# Side-chain changes in a nanobody designed against ladderlectin

The target was the C-type lectin domain of ladderlectin from Oncorhynchus mykiss.

Target sequence: GSRCFMFVETARSWPLAERHCVSLGANLASVHSSAEYQFLQEVVASKTGGFSTPWIGGFDAVQDRLWFWSDGSEFDYQNWKKGEPNNSGGREPCIVINWRDEYRWNDINCGNSFPSGVLQ

Starting nanobody, numbered sequentially along the chain: EVQLVESGGGTVQPGGSLRLSCEVSGTGVRIILVGWDRQAPGKQRELVATILSYGKTDYADSVKGRFAISRDKDKNTVYLEMNNLKPEDTAVYYCDVLYLNLPRRRMELSWGQGTQVTVSS

Backbone model:
Amino acid sequence: GSRCFMFVETARSWPLAERHCVSLGANLASVHSSAEYQFLQEVVASKTGGFSTPWIGGFDAVQDRLWFWSDGSEFDYQNWKKGEPNNSGGREPCIVINWRDEYRWNDINCGNSFPSGVLQ
Amino acid sequence: EVQLVESGGGTVQPGGSLRLSCEVSGTGVRIILVGWDRQAPGKQRELVATILSYGKTDYADSVKGRFAISRDKDKNTVYLEMNNLKPEDTAVYYCDVLYLNLPRRRMELSWGQGTQVTVSS
């Protein structure tokens, strides 16, 4: 079905970004297909004029390779940059998109500050 | 379901101190972040302080240097120590928690009923 993506420019840590989204009845974005990923990238580009690196809703709930979407949907699509995830984010890493020259996913420490890709 | 019990509100004179407490309990959850919000009459709710499960804290500019948030790991209790209180700190203070609902695999936010803090002579 149709899904509505938004971009929130304010940089926050992942937990604060997710808290912000949930307080408004939303979540950080889940992505379930290449078409959805392309839509999210287009929303980011339209708001920023480029390839900003926002958080999305992916996080590692059990430390190592058990990824979840914060909205509770099935983690059934992946678009990791080559060599990722490599646990460079430490305990409880989180997902950013548009990472560097491949514009794919990277796992990064959830305490870093980035804008947000939001799904309503 | 998560349950939140706030305590420690009251009336103090300007320059005084209070310590708020929030006891967090629940089954089938993983606590991610606990925060304190406040809402003064006629104003919008403001996030004042947060503490992550691993101890990292963050504060609103209006309270930096005066408020301190901390966690008692043994009791799953979070504290907000408020020092050098000013009349503009008068508000209802709410504890809230962002948690992972383990059965539902979803992030959820819950909050308490609030505790009144009044700063006046």

Binding was never measured, and every structure and outcome here came from a predictive model.

Step 1. With L33H/S53T, predicted affinity decreased sharply, and the starting design remained the running best. In CDR1, L33 had rested against the target's P15 and L16. Histidine kept those contacts and also reached R19, while CDR2 position 53 made no lasting contact as serine or threonine. A polar ring may have suited the nonpolar P15 and L16 less well than leucine, but the two changes were not separated.

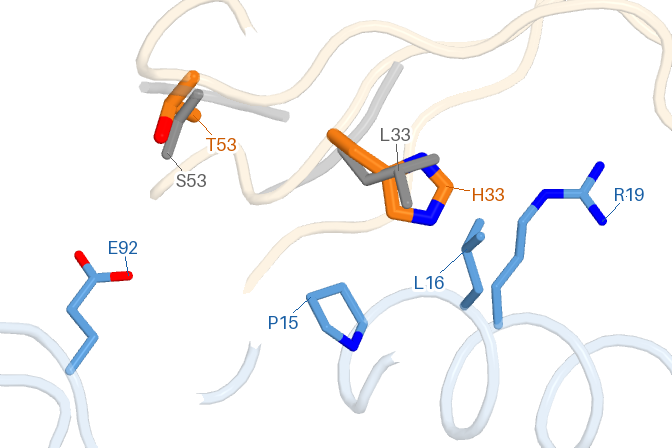
L33H/S53T is shown near target P15, L16, R19 and E92, with old side chains gray, new ones orange and target residues blue. These views use one predicted model apiece and draw its polar contacts as dashes; only those that persist from model to model count as bonds in the text.

Step 2. I32W/L100F outperformed the starting design in silico and became the running best. In CDR1, I32 had touched only the target's P15, whereas tryptophan spread across W14, P15, F59, E92, C94 and C110. In CDR3, F100 kept leucine's contact with target F59 and added A61 and F68. Broad aromatic rings probably covered this largely nonpolar surface better than the smaller side chains, although neither change could be credited alone.

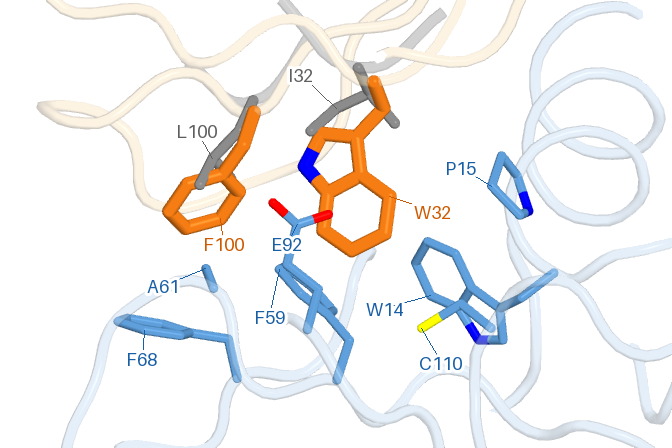
I32W/L100F is shown with target W14, P15, F59, A61, F68, E92 and C110.

Step 3. D96Y/M107F, both in CDR3, made the nanobody much less likely to bind, by the model, and was dropped. D96 had formed a salt bridge with the target's R19. M107 had lain against target W14, E18, F59 and S70, with a hydrogen bond between its backbone and that of S70. The variant could not be placed reliably on the target, so its contacts were unknown. Losing the charge pair or replacing flexible methionine with a rigid ring could each have been responsible.

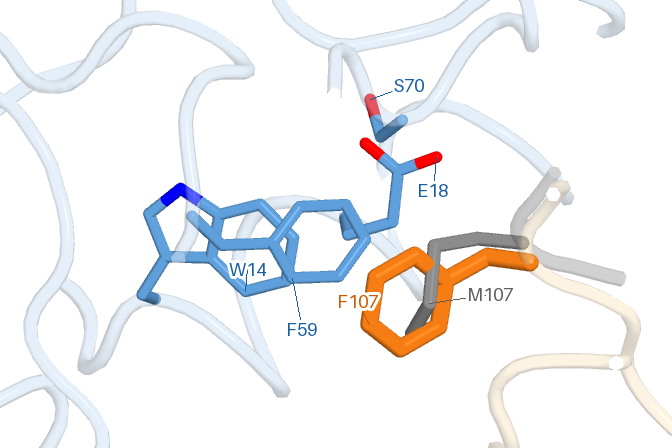
M107F is shown with target W14, E18, F59 and S70.

Step 4. T50E/D58L, both in CDR2, ranked lower than the running best and was not kept. E50 retained threonine's contact with the target's L16 and added a salt bridge to R19, and L58 settled against L16, which aspartate had only grazed. Elsewhere, the nanobody's R30 lost its hydrogen bond to the target's A61 backbone, and framework residue L47 left R19. Since the nanobody's D37 and D96 already paired with R19, another acid may have offered little.

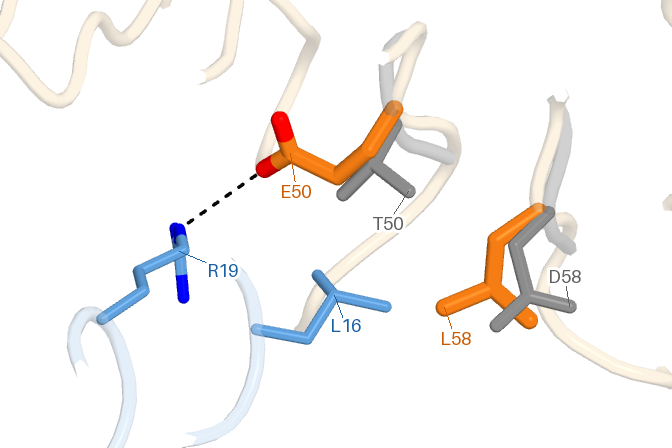
T50E/D58L is shown with target L16 and R19.

Step 5. R105G/L109I, both in CDR3, was inferior by the score, so the running best stood. R105 had leaned on the target's F68, while glycine only brushed W69 and G72. L109 had met target R19, V22 and S23, and isoleucine no longer reached S23. Glycine may have loosened the loop, or isoleucine's branch near the backbone may have fitted this helix less well.

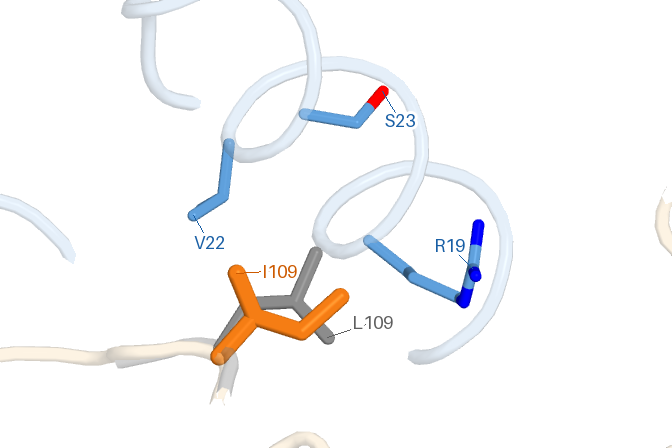
L109I is shown with target R19, V22 and S23.

Step 6. R30L increased predicted affinity and was carried forward. This CDR1 arginine had made a salt bridge with the target's E92 and a hydrogen bond to the backbone of A61. Leucine gave up both and nestled against A61 and V62, while the nanobody's W32 gained contact with A61, L33 with R19, and L98 with V22. As the only change, it earned the credit. Exposed polar bonds compete with water, which may explain why covering a small nonpolar patch was worth more.

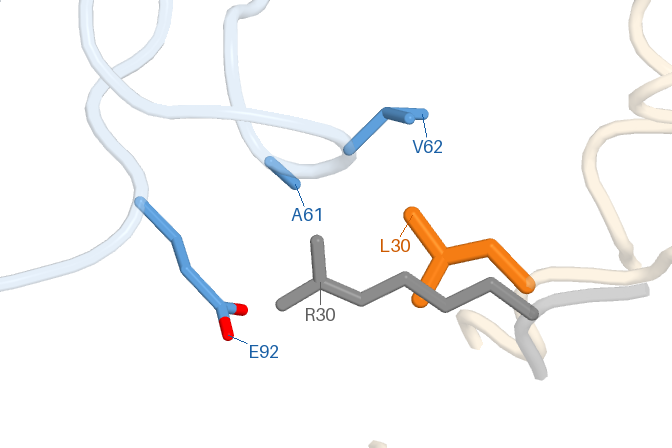
R30L is shown with target A61, V62 and E92.

Step 7. F100G/L109I underperformed badly in silico and was discarded. F100 had covered the target's F59, V62 and F68, whereas glycine held no stable contact. I109 kept target R19 and exchanged S23 for V22. L109I had also been part of the milder decline in step 5, which suggested, without proving it, that losing the phenyl ring was the greater cost.

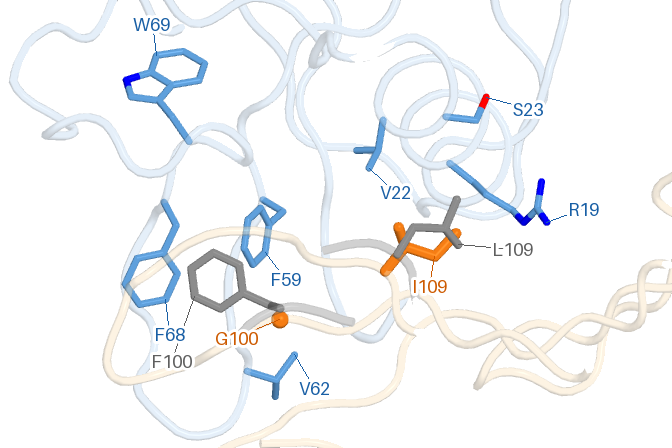
F100G/L109I is shown with target R19, V22, S23, F59, V62, F68 and W69.

Step 8. Y54E/R105P ranked higher and became the running best. In CDR2, Y54 had skimmed the target's N109, C110 and G111, and glutamate skimmed only G111. R105 had touched target F68 and made a backbone hydrogen bond with G72, while proline merely grazed G72. The nanobody's F100 shifted from V62 to S70. These contacts did not explain the gain. Proline may have stiffened CDR3 in a useful shape, but its effect was not isolated from that of E54.

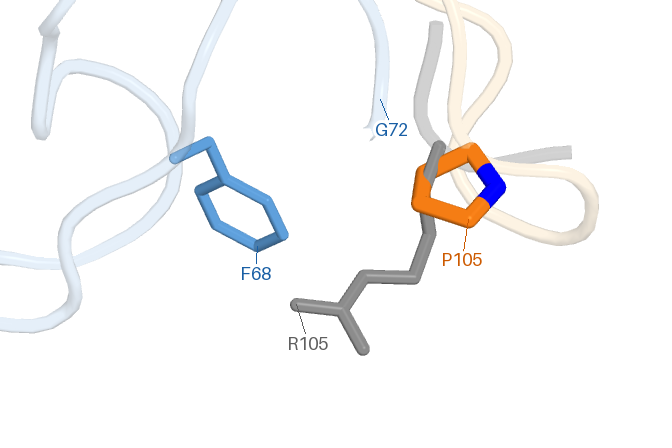
R105P is shown with target F68 and G72.

Step 9. D58H left predicted affinity essentially unchanged and was not adopted. By now the nanobody's D58 lay against the target's L16, and histidine did the same. This contact apparently did not depend on a negative charge.

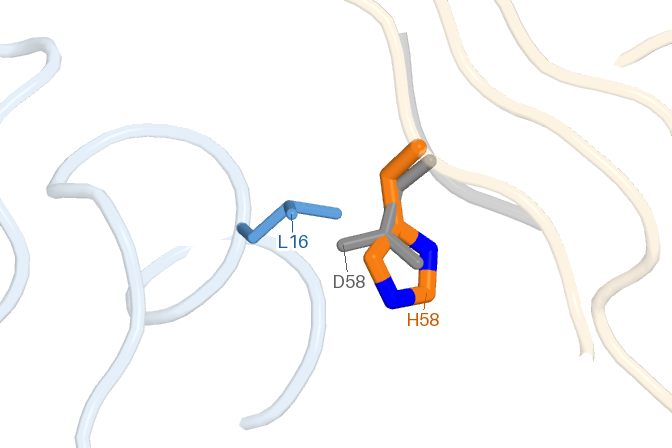
D58H is shown with target L16.

Step 10. W32T/F100L was far inferior by the score and was set aside. W32 had spanned the target's W14, P15, F59, A61, C94 and C110, but threonine made only glancing contact with P15. L100 kept target F59 and lost F68 and S70. Shrinking both aromatic side chains probably uncovered much of the nonpolar surface, a result consistent with step 2.

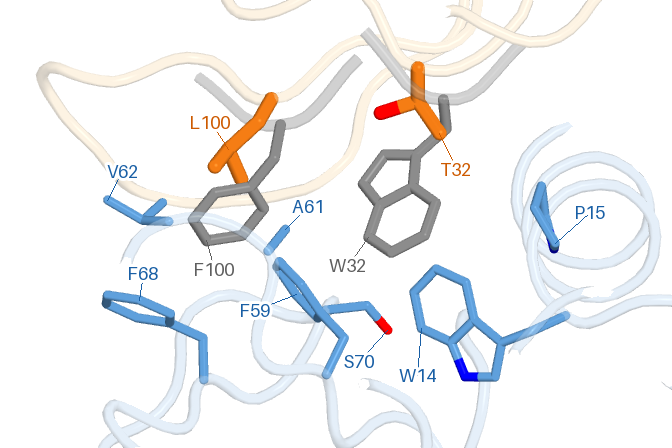
W32T/F100L is shown with target W14, P15, F59, A61, V62, F68 and S70.

Step 11. After L52D/F100L, the model rated binding much less likely, and the running best stayed. In CDR2, L52 had rested on the target's P15, while aspartate found no lasting partner. L100 again reached only F59, and the nanobody's L30 lost A61 and V62. A carboxylate is a poor match for a nonpolar proline ring, but the smaller side chain at 100 may also have contributed.

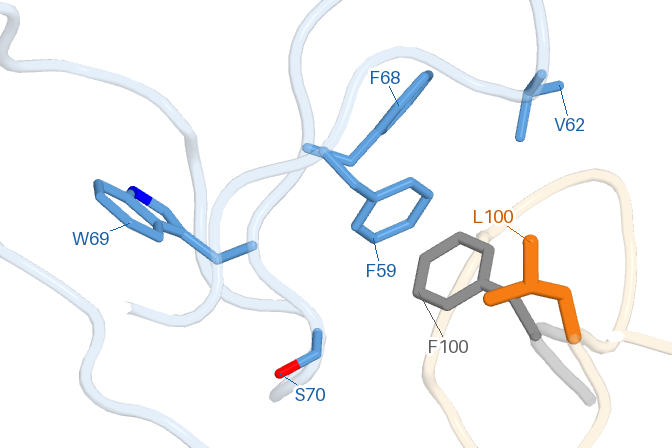
F100L is shown with target F59, V62, F68, W69 and S70.

Step 12. T50K/L98V ranked far lower and was rejected. In CDR3, L98 had lain along the target helix at P15, E18, R19 and V22, and the shorter valine reached only R19. K50 kept threonine's contact with target L16, but the nanobody's L33 and L47 both lost R19. Valine probably left a gap, and lysine may have put an unwelcome positive charge near R19.

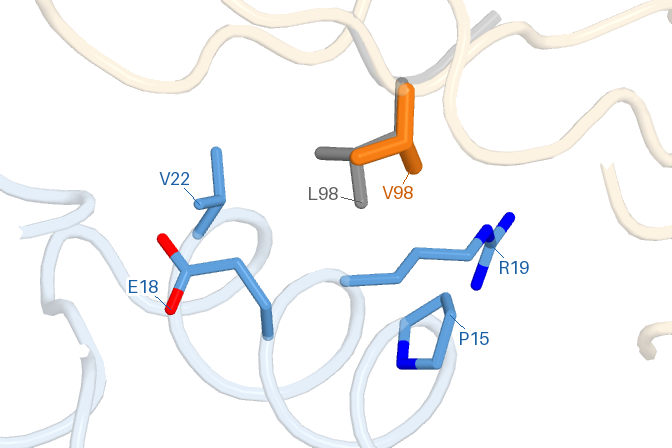
L98V is shown with target P15, E18, R19 and V22.

Step 13. L52F performed about as well as the running best in silico and was not retained. Phenylalanine kept leucine's contact with the target's P15 and added L16, but the nanobody's L33 and T50 lost L16, and L98 lost V22. The larger ring seemed to take over contact from its neighbors without a net benefit.

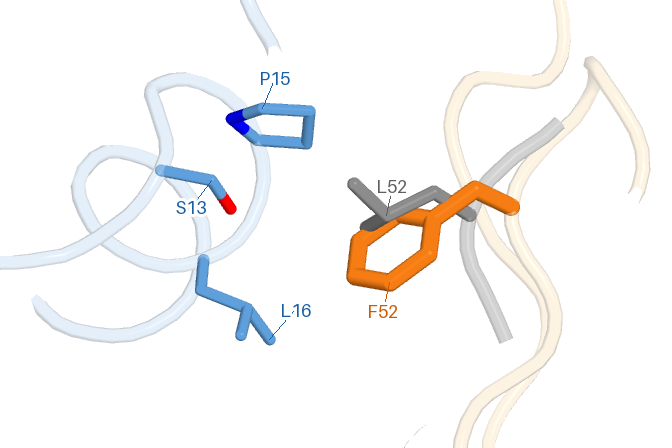
L52F is shown with target S13, P15 and L16.

Step 14. Predicted affinity fell steeply with F100I/M107Y, which was dropped. F100 had contacted the target's F59, F68 and S70, and M107 had fitted among W14, E18, V22 and S70. As in step 3, the model gave no dependable placement for the variant. Both cases put an aromatic ring at 107, hinting at a site too tight for one, though each included a second change that could have done the harm.

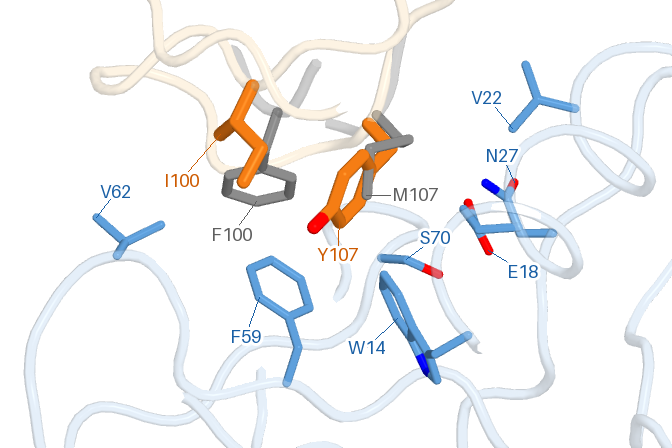
F100I/M107Y is shown with target W14, E18, V22, N27, F59, V62 and S70.

Step 15. L98Y/P105T underperformed the running best by a wide margin in silico and was not kept. Y98 hydrogen-bonded to the target's E18 but lost leucine's contacts with P15, R19 and V22. T105 touched target F68, where proline had only brushed G72, and the nanobody's W32 lost P15 and A61. Tyrosine may have been too bulky for the spot where valine seemed too short, and removing proline may have added to the loss.

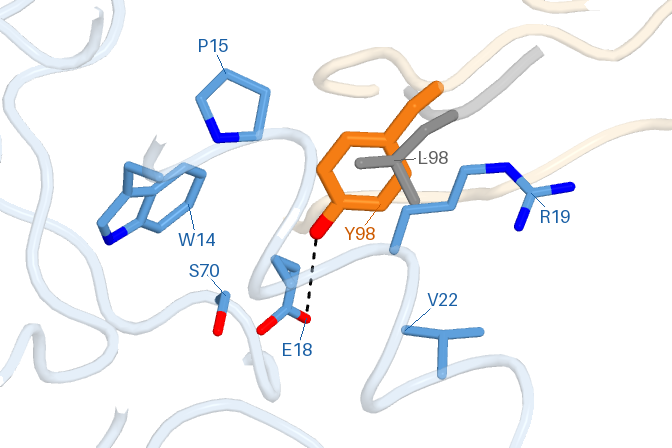
L98Y is shown with target W14, P15, E18, R19, V22 and S70.

The best design overall came from step 8 and carried R30L/I32W/Y54E/L100F/R105P. It ranked far higher than the start, with a confidently predicted interface.

Final nanobody: EVQLVESGGGTVQPGGSLRLSCEVSGTGVLIWLVGWDRQAPGKQRELVATILSEGKTDYADSVKGRFAISRDKDKNTVYLEMNNLKPEDTAVYYCDVLYFNLPRPRMELSWGQGTQVTVSS

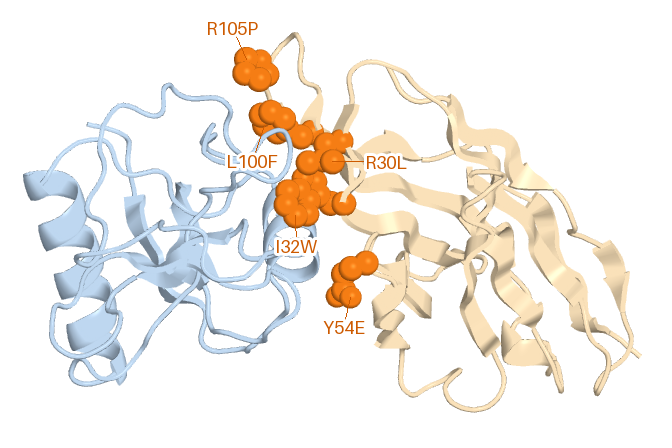
The whole final complex is shown with the target pale blue, the nanobody pale orange and the side chains that differ from the start as orange spheres.

The predictions favored broad nonpolar coverage of this target. On the nanobody, that meant aromatic rings at 32 and 100 around the target's F59, and leucine at 30 against A61 and V62. Along the target helix, the preferred design kept leucines at 33, 98 and 109, with leucine or phenylalanine at 52. It also kept flexible M107 beside target W14 and S70, and the acids D37 and D96 paired with R19. Proline at 105 and glutamate at 54 were favored as a pair, while 58 accepted aspartate or histidine.

The predictions argued against shrinking 32 or 100, placing an aromatic ring at 98 or 107, shortening 98, or adding charge at 50 or 52, although all these warnings came from paired changes. Overall, the model favored a close nonpolar fit over an extra salt bridge or hydrogen bond.